# Shaping a nanobody against a DUF192 protein

The target is the DUF192 domain-containing protein of Candidatus Atribacteria bacterium RBG_16_35_8: MNLIEKTSKELIAAEVIEANTFFDKLFGLITRRRLRDREGFLIENCNGIHTFWMRYSIDVVFLDKKNQVLAIYYGIKPFRATPFIKNAFFVLEFNSGTIEKTSLMPGDLISFES

The starting binder is a nanobody (VHH): EVQLVESGGGVVQPGRSLRLSCAASGFTFSRRSMHWVRQAPGKGLEWIGNIWKNGKTDYNPSLKSLVTISRDDSTNTLYLQMNSLRAEDTAIYYCARALFVYLDGVRLEFDYWGKGTLVTVSS

Backbone model:
């Protein structure tokens, strides 16, 4: 499942890993292997995240229910928390530096495509 | 290391125009959103606006008619054009790189900014 910016058709990630359990949603990437460079981690029904006990920085993208980008946090360090983002419904997490290499910006629309 | 160096400040008469520059180094300038912020004497920081990596701009509504932000990715330079300057535009002007960017620009977190350039609007 590809993560695509809808207007430009730019590939943001080649694979999306979904948080499927309560613990996946609670702990995010803390208990999982480090993402590969083309992977994104999706958390549904989420409007803020923390990085407590993480060992590396990540990029974080907040989406509303319509997959519009609401906010981007570039390279959030371990032991930090984001503010809660109004109207955010999805959170995408990537290896630090991933989003900087793309044209993605707040206001853009995301699609999940096969 | 990231460096941002503002220039172009000085004394200017009310009603005149002025263009400020910000030279950036130590990062991939063309791939980051860049911001202008100012601080008038005795006041807090005031966000002026930003320019996205695709050239789109957003402005503080109170300054929107007076300012234009542009960028030149070939020279890693950010610009602020100010028109119809007033005494209340006297401030130190900073360029900054955002760590956290939000759709409406209200909540911003900057990881690097310059030492500033002083603009004095005086008759």
């Amino acid at each position: 499942m590809n993560l695509i910016e809808k207007t430009s058709k730019e590939l943001i990630a080649a694979e999306v890993i979904e948080a499927n359990t309560f613990f996946d949603k609670l702990f995010g990437l803390i208990t999982r292997r480090r993402l590969r460079d083309r992977e994104g981690f999706l958390i549904e029904n989420c409007n803020g995240i923390h990085t407590f006990w993480m060992r590396y920085s990540i990029d974080v993208v907040f989406l509303d229910k319509k997959n519009q980008v609401l906010a981007i946090y570039y390279g959030i360090k371990p032991f930090r928390a984001t503010p809660f983002i109004k109207n955010a419904f999805f959170v995408l997490e990537f290896n630090s530096g991933t989003i900087e290499k793309t044209s993605l910006m707040p206001g853009d629309l995301i699609s999940f495509e096969s | 290391e990231v460096q941002l160096v503002e220039s172009g400040g000085g004394v200017v008469q009310p009603g005149r125009s002025l263009r400020l520059s910000c030279a950036a180094s130590g990062f991939t300038f063309s791939r980051r959103s860049m911001h202008w912020v100012r601080q008038a004497p005795g006041k807090g920081l005031e966000w002026i606006g930003n320019i996205w990596k695709n050239g789109k701009t957003d402005y503080n509504p109170s300054l929107k008619s007076l300012v234009t932000i542009s960028r030149d990715d070939s020279t890693n330079t950010l610009y602020l054009q100010m028109n119809s300057l007033r005494a209340e535009d006297t401030a130190i002007y900073y360029c900054a790189r955002a760590l956290f960017v939000y759709l409406d620009g209200v909540r911003l977190e900057f990881d690097y900014w310059g030492k500033g350039t002083l603009v004095t609007v005086s008759s």

The site includes a target strand around L70 to Y74, a helical stretch from I99 to K101, and the following loop, T102 to P106. The binder's CDR3 loop pairs with the strand through backbone hydrogen bonds, while CDR1 meets the helix and CDR2 the target loop.

Numbering is sequential along each chain rather than by an antibody scheme. Each step makes substitutions in the parent, the best binder so far. All structures and binding changes are computed, not measured.

## Across the strand and loop

What happens with R to S at position 32, K to M at 53, Y to D at 102 and L to A at 103? Binder R32 contacts target Y74 and forms a salt bridge with target E100, and K53 hydrogen-bonds to the target's T102 backbone. Binder Y102 touches target A71 and I85, and L103 pairs with target L70.

The predicted loss is large, and the variant cannot be placed reliably. Removing positive charges near an acidic target residue may contribute.

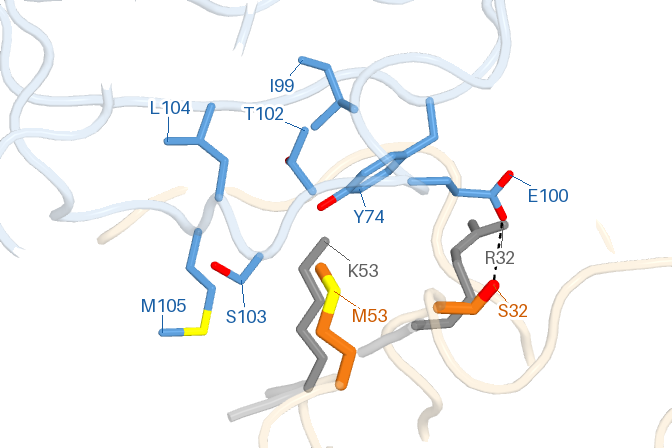
K to M at 53 and R to S at 32 near target Y74, E100 and T102, with old side chains gray, new ones orange and target residues blue. The close-ups each come from a single predicted structure, whose polar contacts are dashed; only those that persist from model to model count as bonds in the text.

What about W to Y at position 52, K to I at 53, V to L at 101 and E to Q at 109? Binder W52 and K53 lie against target M105, V101 pairs with target I72, and E109 hydrogen-bonds to target Y73.

This variant comes out far behind in the prediction. With no dependable structure, contacts cannot explain why.

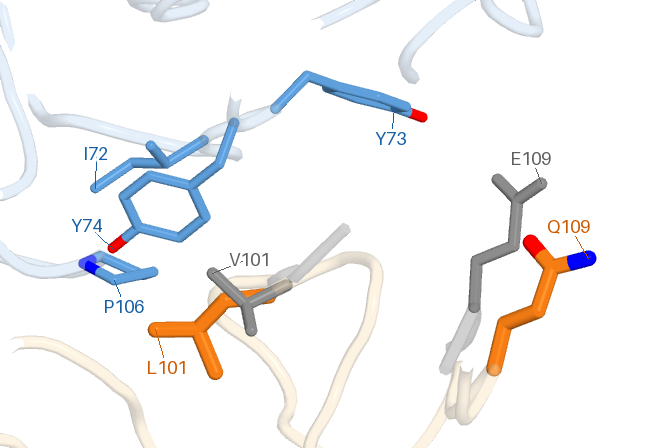
V to L at 101 and E to Q at 109 beside target I72, Y73 and P106.

How do W to Y at position 52, F to V at 100, V to F at 101 and R to F at 107 fare? Binder W52 and V101 both touch target P106, F100 covers target A71 to Y73, P83 and I85, and R107 reaches target P83.

The step is expected to reduce affinity. The binding geometry is uncertain, but moving bulk from position 100 to 101 may suit the strand poorly.

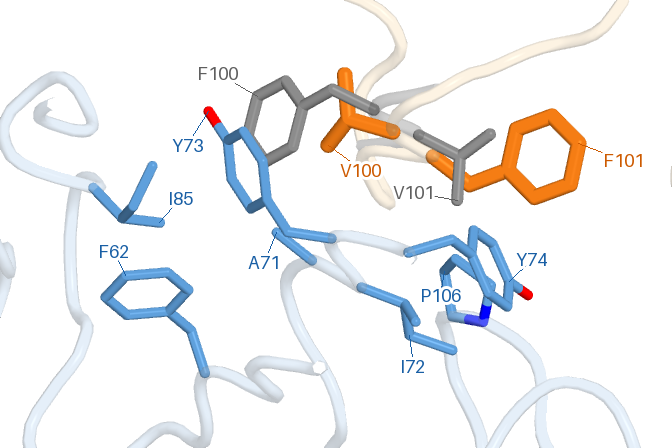
V to F at 101 and F to V at 100 near target I72, Y73, I85 and P106.

What follows from V to M at position 101 and L to H at 103? The old residues pair with target I72 and L70, respectively, and both touch target P106.

Predicted affinity is about unchanged, and the parent stays. The backbone bonds survive, and binder H103 keeps leucine's contacts. Binder M101 loses valine's packing and F100 leaves target I72 and P83, while Y102 gains target L70. The preserved backbone pairing may be why these side chains are tolerated.

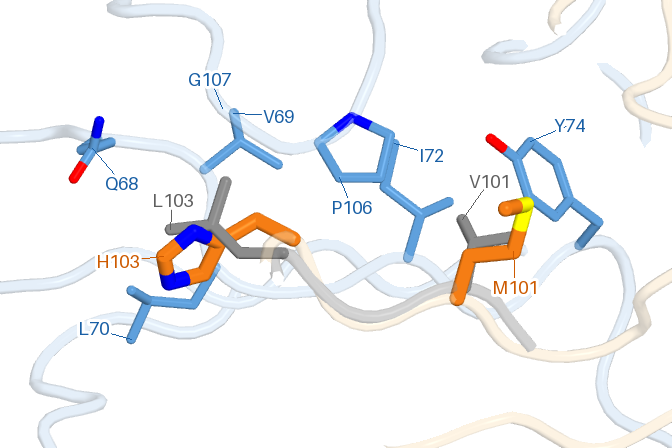
L to H at 103 and V to M at 101 beside target L70, I72 and P106.

## Around the target's Y73 and Y74

What do R to Y at position 31 and F to L at 100 do? Binder R31 rests against target E100 and K101, and F100 spans target A71 to Y73, P83 and I85.

The pair is expected to enhance affinity and is carried forward. Binder Y31 keeps the helix contacts, while L100 touches only target Y73 and P83. Leucine may fit more easily despite covering less surface, though the gain could belong to either substitution.

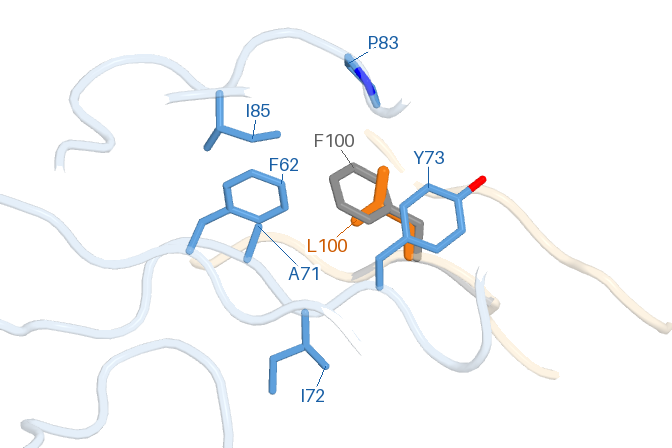
F to L at 100 among target A71, Y73, P83 and I85.

How does this parent respond to R to K at position 32, V to P at 101, L to I at 103 and R to S at 107? Binder R32 bridges to target E100, V101 and L103 pair with the target strand, and R107 grazes target P83.

The set is predicted to destabilize the complex greatly, and no reliable arrangement emerges. Proline lacks a backbone NH, so at 101 it could disrupt pairing with target I72.

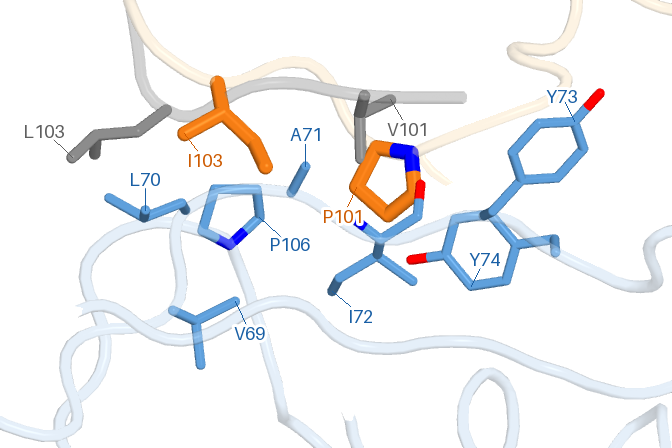
L to I at 103 and V to P at 101, laid onto the parent's pose near target L70, I72 and P106.

What comes of L to M at position 99, L to W at 100, V to F at 101 and R to W at 107? Binder L99 and L100 contact target Y73, V101 touches target I72 and P106, and R107 skims target P83.

The step is computed to be unfavorable. Binder M99 keeps leucine's contacts, W100 spreads as far as target F62 and T82, F101 trades packing against target I72 for M105, and W107 meets target P83 and I85. Meanwhile binder Y31 loses target E100 and W52 loses target P106, suggesting that the added bulk shifts the other loops.

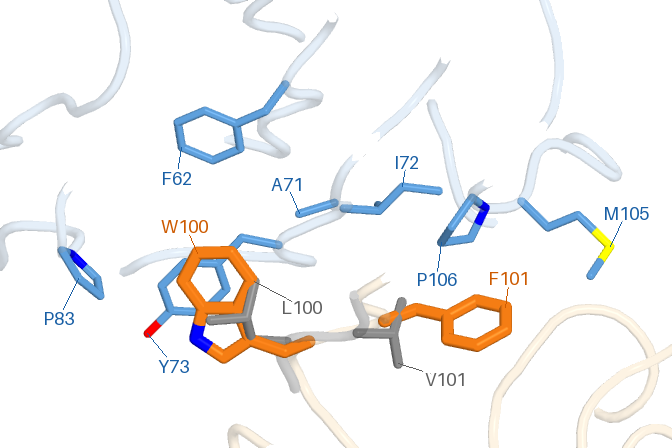
L to W at 100 and V to F at 101 near target F62, Y73, M105 and P106.

And Y to R at position 31, L to F at 99, Y to M at 102 and V to A at 106? Binder Y31 touches target E100 and K101, while L99 contacts target Y73 and pairs with target Y74. Binder Y102 lies on target A71 and I85, and V106 has no lasting contact.

The predicted gain is large, and this becomes the parent. Binder F99 keeps the backbone bond and lies against target Y73, Y74 and I76. The restored R31 hydrogen-bonds to the target's T102 backbone, M102 retains target I85, and A106 stays clear. An aromatic ring beside the tyrosines is a plausible contributor, though it is not tested alone.

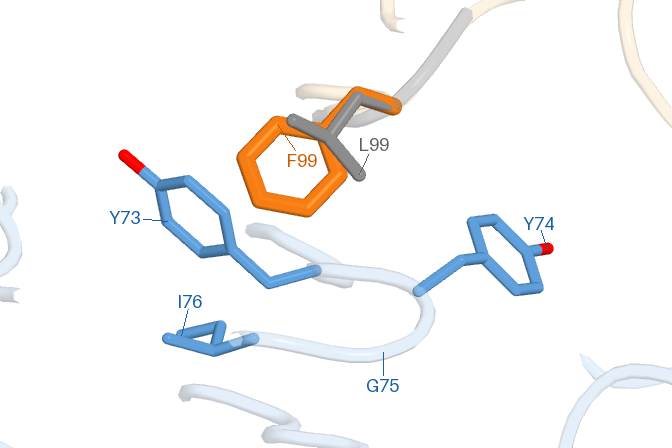
L to F at 99 beside target Y73, Y74 and I76.

## Along the strand and its flanks

What is the effect of A to Q at position 98 and L to I at 103? Binder A98 only brushes target Y74, while L103 pairs with target L70 and touches target Q68, P106 and G107.

The pair is expected to reduce affinity sharply. Both new residues keep the old contacts, and binder V101 loses its packing against target I72. That hardly explains so large a change.

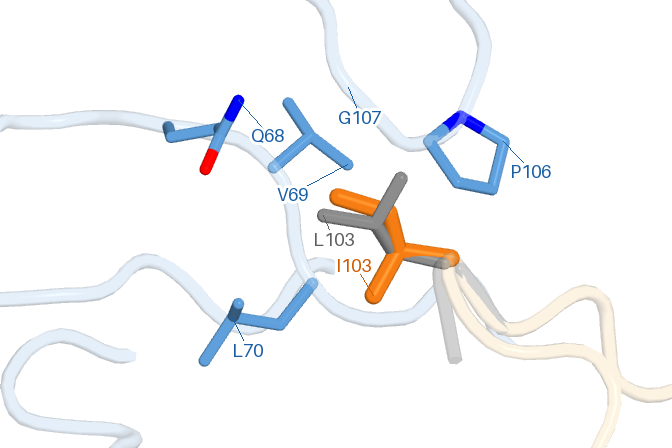
L to I at 103 among target Q68, L70, P106 and G107.

Where do T to Y at position 28, R to N at 32, L to F at 100 and V to W at 101 lead? Binder T28 grazes target E100, the salt-bridge partner of R32. Binder L100 meets target Y73, and V101 sits among target I72, Y74 and P106.

The variant falls far behind in the prediction, with no trustworthy placement. Asparagine cannot supply the salt bridge, and tryptophan may overfill valine's space.

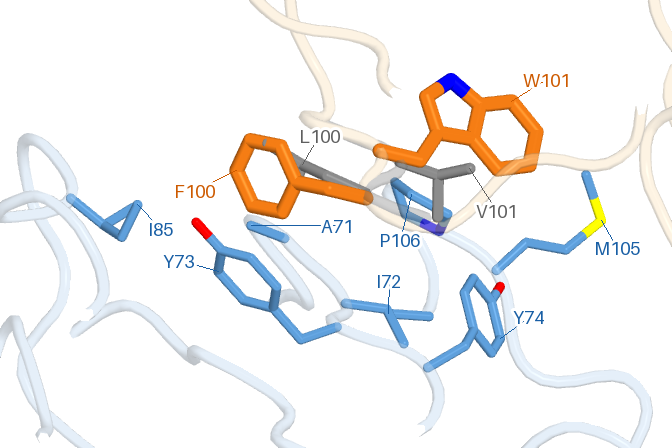
V to W at 101 and L to F at 100 near target I72, Y73, Y74 and P106.

What about N to V at position 54, F to I at 99, L to F at 100 and M to L at 102? Binder N54 touches target M105, F99 spans target Y73, Y74 and I76, L100 meets target Y73, and M102 meets target I85.

The step is computed to be strongly unfavorable. Binder V54 loses steady contact and I99 no longer reaches target I76, although F100 and L102 cover more surface. The added coverage apparently does not make up for what is lost.

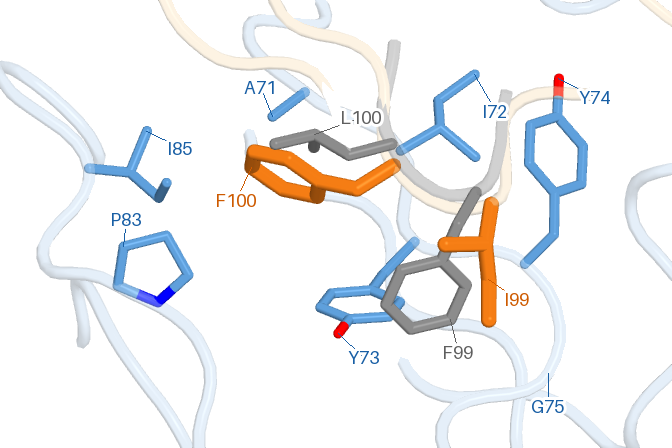
F to I at 99 and L to F at 100 beside target Y73, Y74, P83 and I85.

How do R to Y at position 32, K to P at 53, M to I at 102 and R to W at 107 compare? Binder R32 bridges to target E100, and K53 hydrogen-bonds to the target backbone at T102 and L104. Binder M102 and R107 touch target I85 and P83, respectively.

This is a large predicted loss, with the binding geometry unresolved. Tyrosine lacks arginine's charge and proline cannot donate lysine's hydrogen bonds, so lost polar contacts are a likely cause.

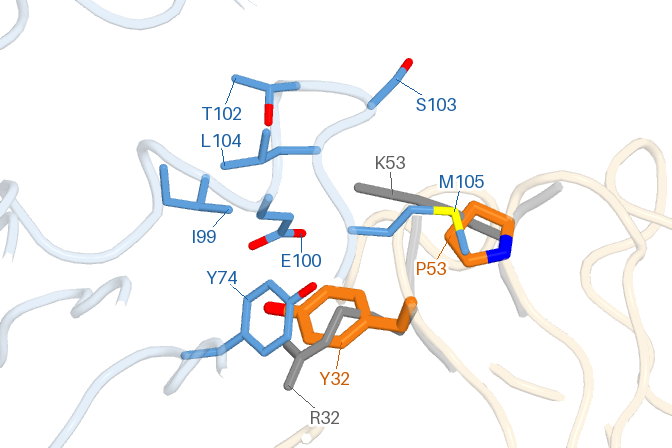
K to P at 53 and R to Y at 32 near target E100, T102 and L104.

What happens with M to L at position 34, F to L at 99, L to A at 100 and R to P at 107? Binder M34 has no regular target contact, F99 lies against target Y73, Y74 and I76, L100 against target Y73, and R107 against target P83.

The set is predicted to destabilize the complex. Binder L99 keeps its backbone bond but, like A100, packs only against target Y73. Binder P107 leaves the target, and V101 loses packing against target I72 and Y74. Thinner coverage of the strand may be responsible.

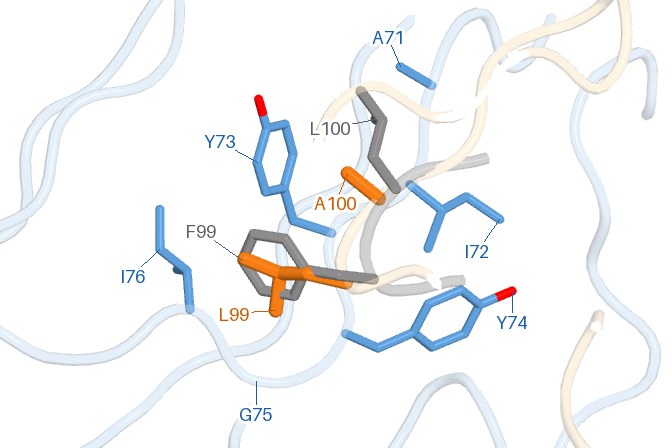
F to L at 99 and L to A at 100 beside target Y73, Y74 and I76.

## The tip and base of CDR3

What do F to I at position 29, L to P at 103, G to P at 105 and L to A at 108 bring? Of these, only L103 steadily contacts the target, pairing with its L70 and touching its Q68, P106 and G107.

The variant comes out ahead in the prediction and becomes the parent. Binder P103 keeps only target P106, giving up the backbone bond, while K53 gains a hydrogen bond to the target's I99 backbone. Contacts do not readily explain the gain, but the prolines may stiffen CDR3 in a suitable shape.

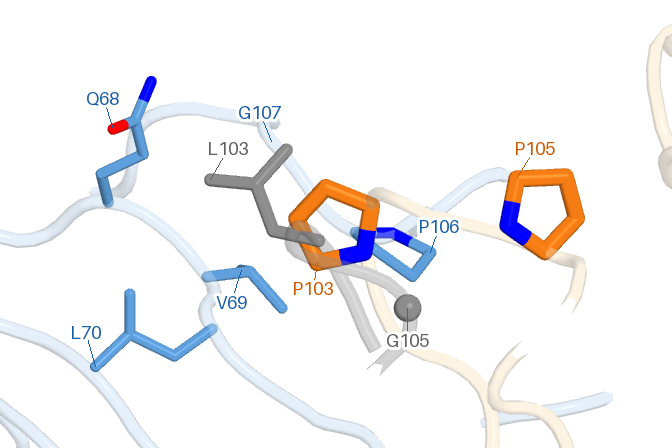
L to P at 103 and G to P at 105 near target L70, P106 and G107.

How about R to M at position 31, N to R at 54, L to F at 100 and P to L at 103? The old residues touch target E100, M105, Y73 and P106, respectively.

The prediction is essentially level, so the parent stays. Binder M31 keeps target E100, R54 forms a salt bridge with target D108, F100 adds target A71 and I85, and L103 pairs again with target L70. Binder F99, however, loses packing against target Y74 and I76, which may offset those additions.

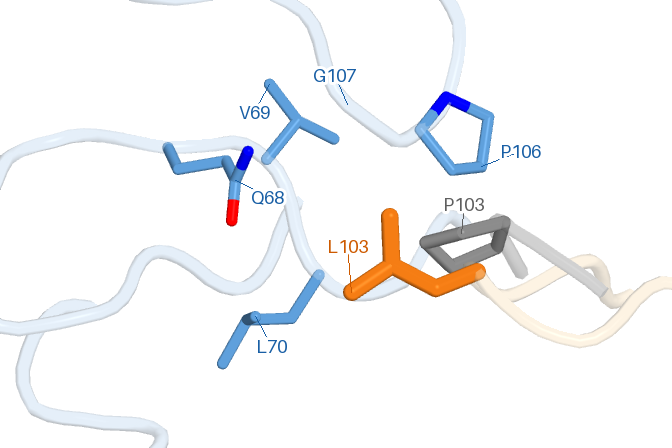
P to L at 103 beside target Q68, L70 and P106.

What results from A to L at position 98 and L to W at 100? Binder A98 lightly contacts target Y74, and L100 rests on target Y73.

The pair is expected to reduce affinity greatly, and the complex cannot be modelled with confidence. Crowding is plausible, since both larger residues tried at 98 accompany large losses, though neither is tested alone.

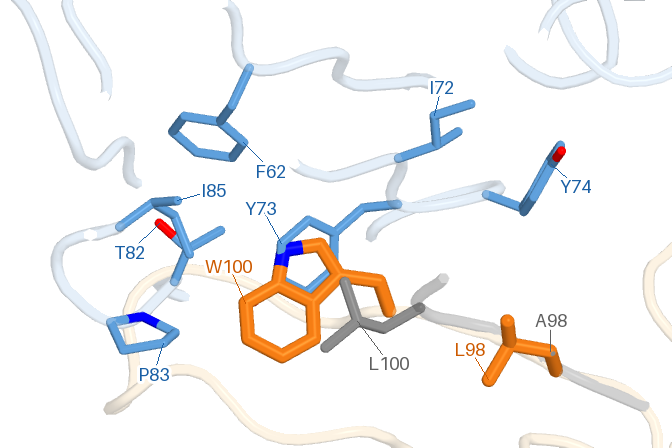
L to W at 100 and A to L at 98, laid onto the parent's pose near target F62, Y73, Y74 and P83.

## The whole interface

The best design, far ahead of the start in the prediction and with a confidently modelled interface, is: EVQLVESGGGVVQPGRSLRLSCAASGFTISRRSMHWVRQAPGKGLEWIGNIWKNGKTDYNPSLKSLVTISRDDSTNTLYLQMNSLRAEDTAIYYCARAFLVMPDPARAEFDYWGKGTLVTVSS

It carries F to I at position 29, L to F at 99, F to L at 100, Y to M at 102, L to P at 103, G to P at 105, V to A at 106 and L to A at 108.

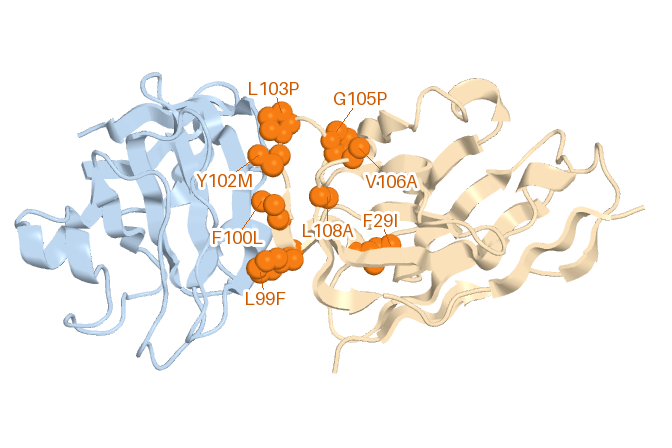
The final complex, with the target pale blue, the binder pale orange and side chains that differ from the start as orange spheres.

Because substitutions always come in groups, preferences at single positions are inferences. Along the strand, the predictions favor backbone pairing from binder positions 99 and 101 to target Y74 and I72. The preferred side chains are an aromatic F99 that reaches target I76, a medium-sized hydrophobic L100 against target Y73, and a compact V101, where methionine also appears tolerated. At the CDR3 tip, prolines at 103 and 105 are accepted even without the bond to target L70.

At the helix and loop, the predictions favor keeping binder R32 for its salt bridge to target E100, K53 for its hydrogen bonds to the target backbone, and W52 against target M105 and P106. They argue against replacing those residues, enlarging binder A98, placing tryptophan at 100, or putting proline or a large ring at 101. Extra contact surface alone does not bring a predicted gain.